Substitutions in a minibinder against a Sel1 repeat protein

An arginine projects from a loop of the target, a Sel1 repeat family protein from Alphaproteobacteria, beside a helical surface of acidic and nonpolar side chains. A 65-residue minibinder lays two helices across this site. All structures and effects on binding described here are computed, not measured.

Target sequence: MTKIFNAQARDLQRQLQRAIVGEADALYELGVAYSSGREGMTIDLIEAHKWFNLAAMKGDLRAAEDRRELSAEMSKVEIAEAQREARAFLSRQAA

Starting binder, the first lead: QVISYEEYREVFRELIKAYVRLKKIEENSPGSASGKKEIAELEAKLKKLKKIIDDYLDAQKKKRQ

1. Y8→F + I16→V + K61→Y. In binder helix 1, Y8 grazes target Y28, V32 and D66, and I16 rests against target S35, L45, L70 and E73. In helix 2, K61 lies near the like-charged target R38. The variant is predicted to be very harmful. It has no reliable docked position, so the loss cannot be traced to any one substitution.

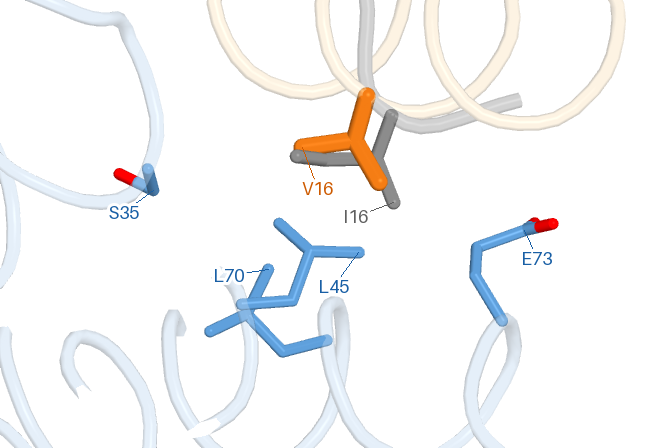
I16→V with target S35, L45, L70 and E73; close-ups show the old side chain in gray, the new in orange and target residues in blue. Dashes in these pictures mark polar contacts in a single prediction; the discussion ignores those that don't recur across predictions.

2. Y8→L + I16→V + R64→M. Binder Y8 and I16 change again, along with loop residue R64, which pairs with target D25. The modelled interface deteriorates sharply, and the binder's placement is again uncertain. The shared I16→V may leave a nonpolar patch underfilled, but both variants also alter Y8.

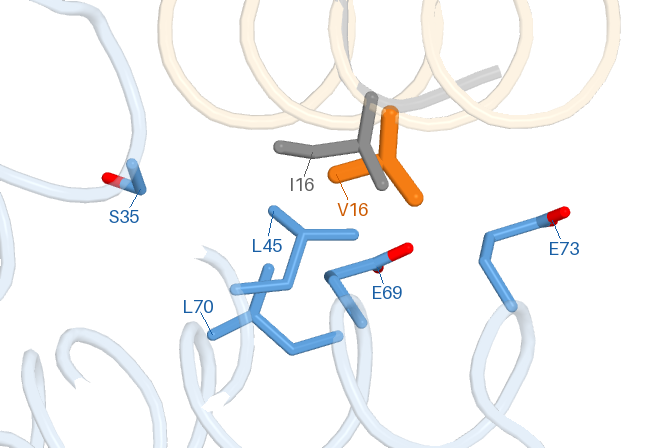
I16→V, overlaid on the earlier design's pose, with target S35, L45, E69, L70 and E73.

3. Y5→R. Binder Y5, early in helix 1, leans on target R62. The substitution is predicted to be harmless, with no clear gain, and is not kept. Arginine retains that contact, hydrogen-bonds to target Y28 and the R62 backbone, and forms salt bridges with E65 and D66. The cost of taking these polar groups out of water may offset their pairing.

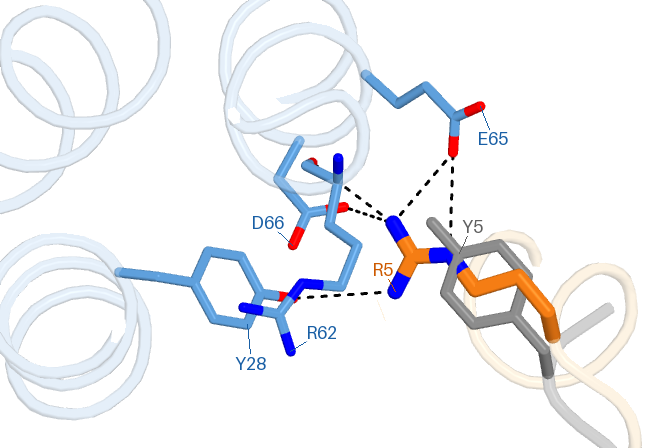
Y5→R with target Y28, R62, E65 and D66.

4. L15→F. In the middle of helix 1, binder L15 contacts target S36. The modelled interface improves greatly, and this variant becomes the current lead. Phenylalanine keeps S36 and also reaches target I43, so the larger ring probably buries nonpolar surface that leucine leaves open.

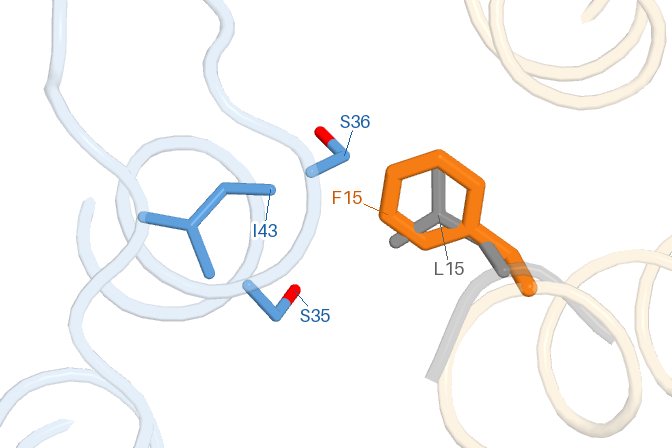
L15→F with target S35, S36 and I43.

5. R9→L + Y19→L + K61→R. In helix 1, binder R9 forms salt bridges with target E65 and E69, and Y19 covers target I43 and L45; binder K61 sits near target R38. The combination is computed to be unfavorable. L9 still touches E65 but cannot pair with either acid, and L19 loses L45. These losses appear to outweigh new salt bridges from R61 to target E29 and E39 and a hydrogen bond from binder Y8 to target D66.

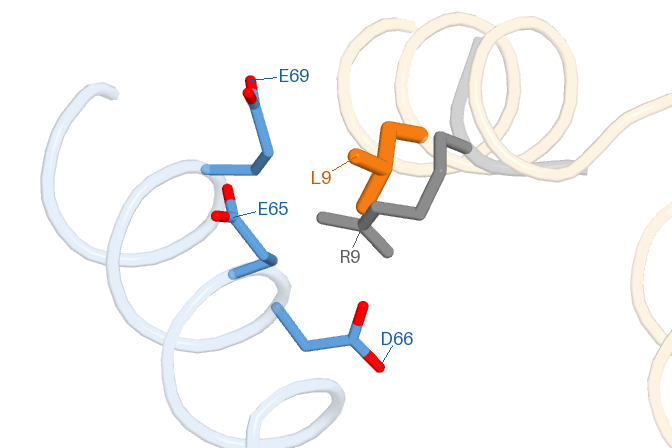
R9→L with target E65, D66 and E69.

6. Y8→F. In the current lead, binder Y8 only brushes target Y28. Removing its hydroxyl is predicted to be very harmful. F8 makes the same faint contact, and binder R64 gains a salt bridge to target E29, so the contacts do not explain the loss.

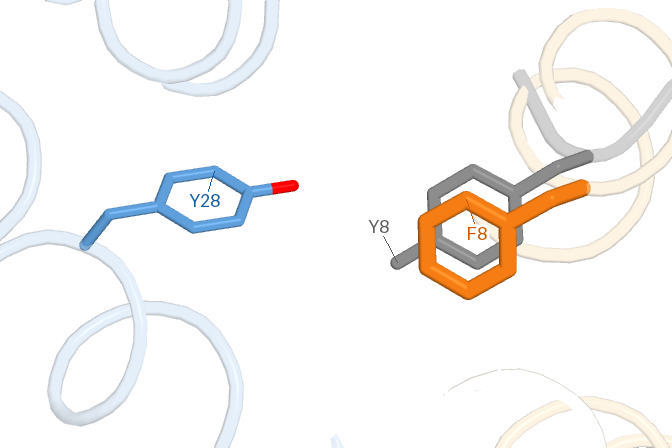
Y8→F with target Y28.

7. R9→K. Binder R9 lies along target E65 and pairs with it and E69. With lysine, the modelled interface deteriorates. K9 loses the salt bridges and scarcely reaches E65, suggesting that arginine's length and broad guanidinium group matter beyond charge alone.

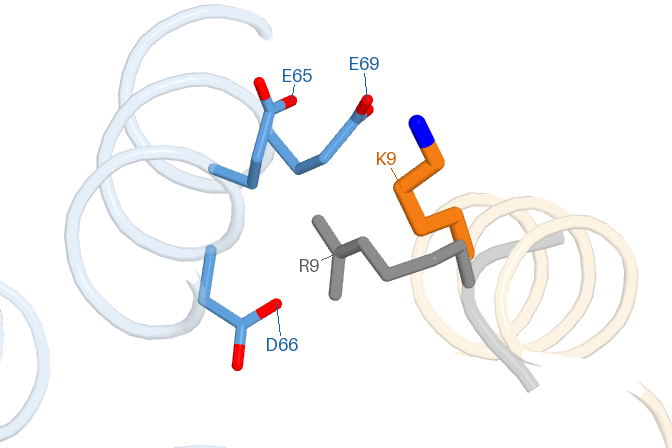
R9→K with target E65, D66 and E69.

8. S4→T + S34→G + K61→A. Binder S4, in a loop, and S34, in helix 2, have no lasting target contact, while K61 neighbors target R38. The set is predicted to be harmless, and the current lead stands. None of the new residues engages the target steadily, and relieving the like-charge pairing seems to gain little.

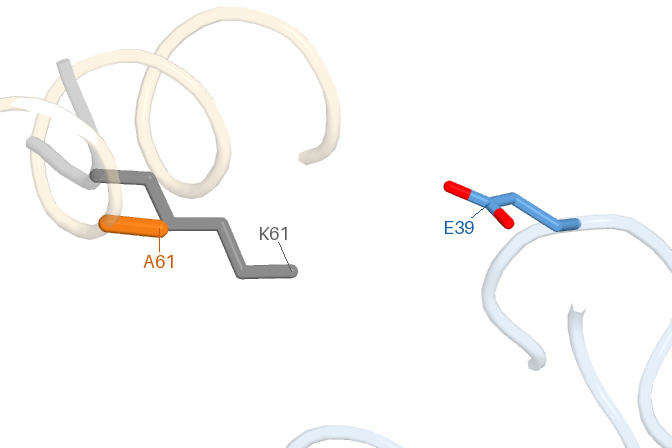
K61→A with target E39.

9. F15→Y + Y19→I + L57→V. Binder F15 contacts target S36 and I43, Y19 covers target I43 and L45, and L57, in helix 2, meets target V32 and R38. The result is computed to be strongly unfavorable. Y15 hydrogen-bonds to the S36 backbone but gives up I43, I19 loses L45, and V57 loses V32. Thinner nonpolar packing is the likely cause, though each substitution's share is unknown.

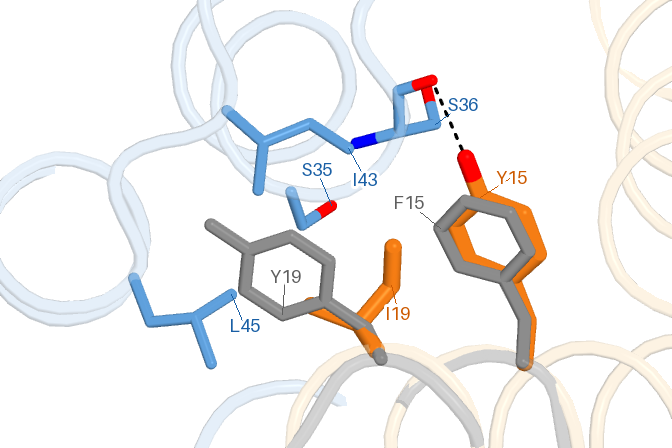
F15→Y and Y19→I with target S35, S36, I43 and L45.

10. K61→R. Binder K61, close to target R38, now changes alone. The modelled interface is essentially unchanged, and the substitution is not retained. R61 forms salt bridges with target E29 and E39 but remains near R38, whose repulsion may cancel the benefit. This points to positions 9 and 19 for the loss in variant 5.

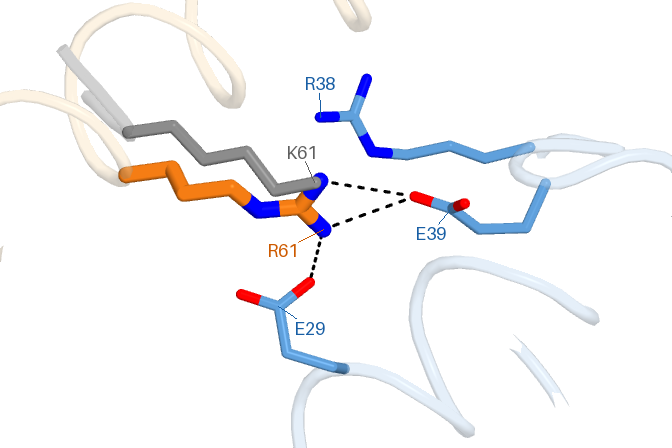
K61→R with target E29, R38 and E39.

11. K50→T. Binder K50, in helix 2, lies against G37 in the target loop. Threonine is predicted to be very harmful. It merely skims target S36; binder D54 also loses its backbone hydrogen bond with target R38, and binder R9 its salt bridge to target E65. The long lysine may help seat the binder against the loop, and threonine is also less suited to a helix.

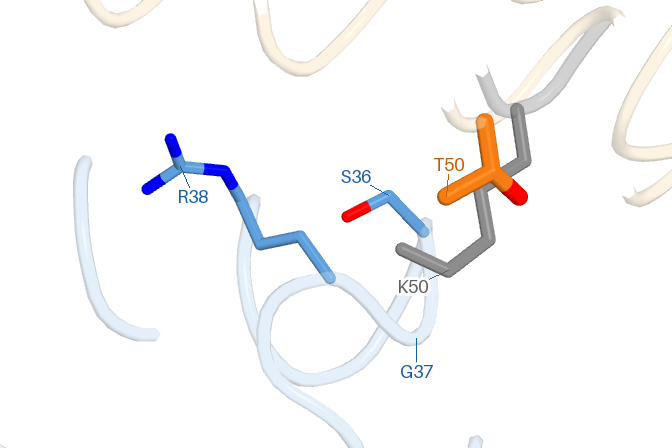
K50→T with target S36, G37 and R38.

12. I53→Y. Binder I53, in helix 2, makes only glancing contact with target S36 and R38 in the current lead. The change is computed to be unfavorable. Tyrosine sits more fully against S36, so the contacts offer no clear explanation.

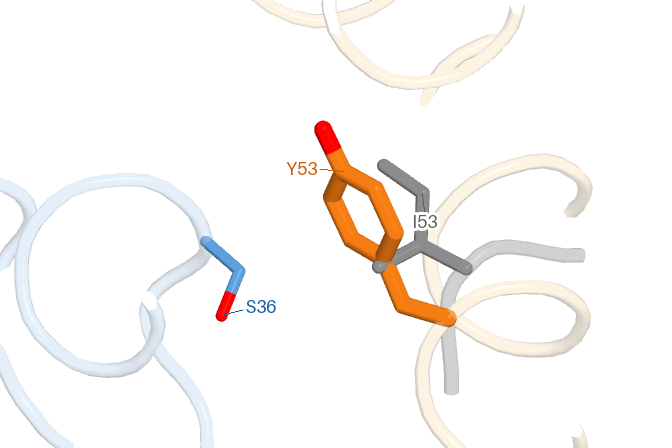
I53→Y with target S36.

13. F12→I + K17→S + I53→L. In helix 1, binder F12 nests among target S35, F52, D66, E69 and L70, and K17 contacts target E73; binder I53 grazes target S36 and R38. The modelled interface deteriorates severely, leaving no dependable bound arrangement. Loss of the central aromatic ring is a plausible cause, but it is not tested alone.

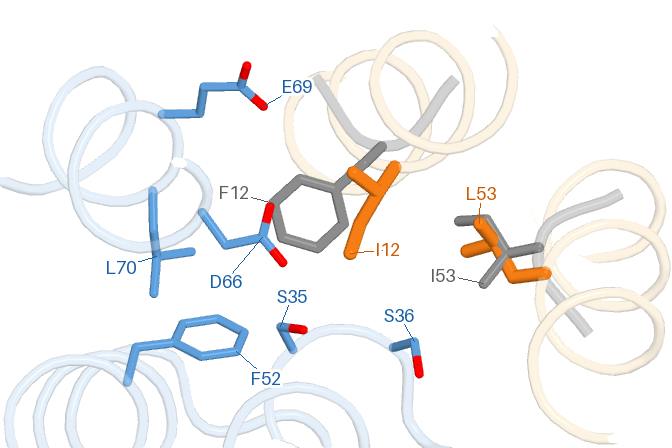
F12→I and I53→L with target S35, S36, F52, D66, E69 and L70.

14. D58→M. Binder D58, in helix 2, forms a salt bridge with target R38. Its replacement is predicted to be harmful. M58 finds no stable partner, and R38 also loses its hydrogen bond and salt bridge with binder D54 and its packing with binder L57. D58 probably holds the arginine where these neighbors can engage it.

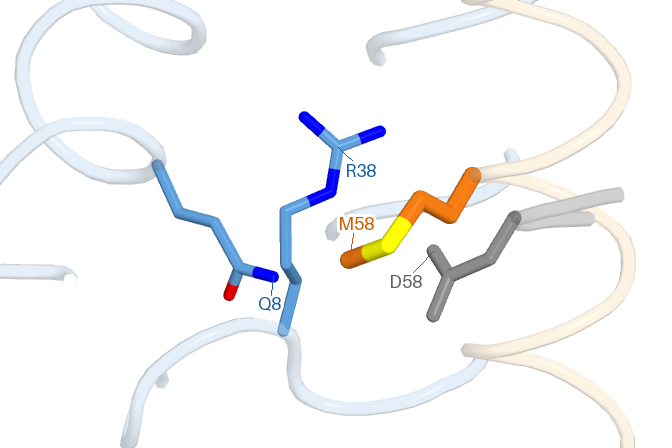
D58→M with target Q8 and R38.

15. L57→I. Binder L57 rests on target V32 and R38. The exchange is predicted to be harmless and is not carried forward. Isoleucine keeps both contacts and adds target Y28, while binder R64 settles against target D25. A nonpolar side chain of equal size apparently serves about as well.

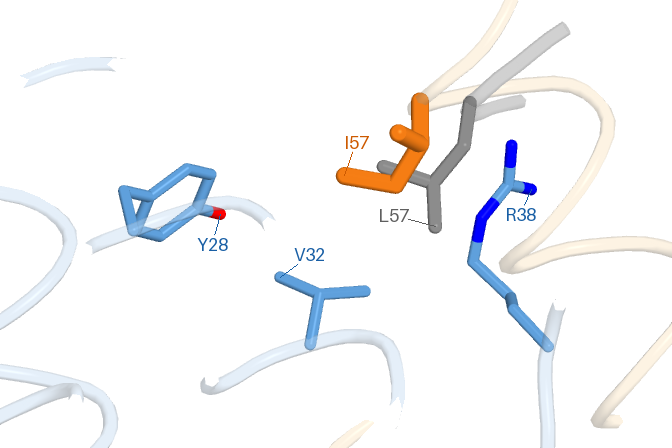
L57→I with target Y28, V32 and R38.

16. Y5→R + Y8→F + L57→M. Binder Y5 leans on target R62, Y8 brushes target Y28, and L57 meets target V32 and R38. Together the substitutions are predicted to be helpful, and the variant becomes the current lead. R5 makes the polar network seen in variant 3, F8 lightly touches target Y28 and D66, and M57 spans target Y28, E29, V32 and R38. Methionine's flexible reach may contribute, but it is never tested alone. Since Y5→R is neutral in the starting binder and Y8→F alone is strongly unfavorable, the substitutions may depend on one another.

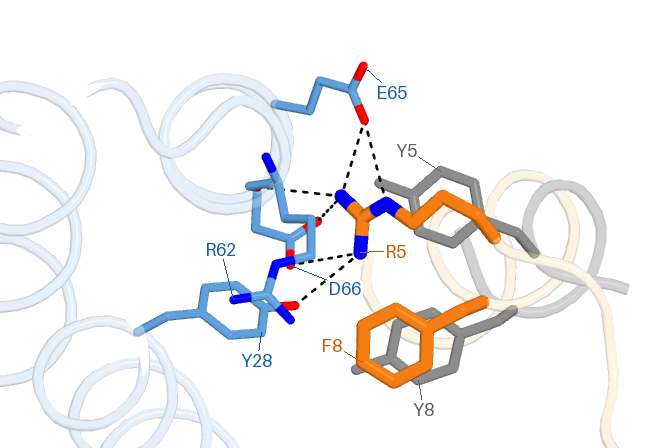
Y5→R and Y8→F with target Y28, R62, E65 and D66.

The best design overall carries Y5→R + Y8→F + L15→F + L57→M. Its interface is confidently predicted and computed to be far more favorable than that of the starting binder.

Final sequence: QVISREEFREVFREFIKAYVRLKKIEENSPGSASGKKEIAELEAKLKKLKKIIDDYMDAQKKKRQ

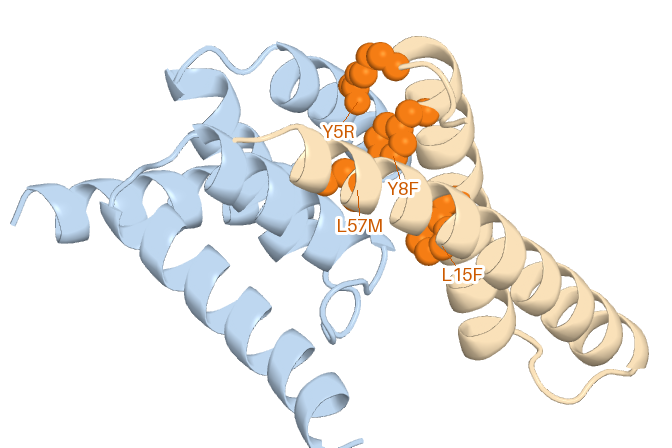
The final complex, with the target in pale blue, the binder in pale orange and side chains that differ from the start as orange spheres.

Against this target, the predictions favor large nonpolar side chains along binder helix 1. The clearest case is F15, which reaches target S36 and I43. F12 against target F52, I16 against target L70 and Y19 over target I43 and L45 also appear worth keeping, although they are changed only in combinations. Toward the acidic target residues E65 and E69, position 9 favors arginine over lysine, and R5 can pair with E65 and D66 without a clear gain of its own.

On helix 2, the predictions favor enclosing the target's R38 loop with a long K50, acidic D54 and D58, and a nonpolar residue at 57 large enough to reach target V32. Binder position 61 is tolerant, and extra salt bridges there bring no evident benefit. Changes to avoid are shrinking the central nonpolar residues, removing the charge at 58, and placing threonine at 50 or tyrosine at 53. Phenylalanine at 8 fares well only alongside R5 and M57.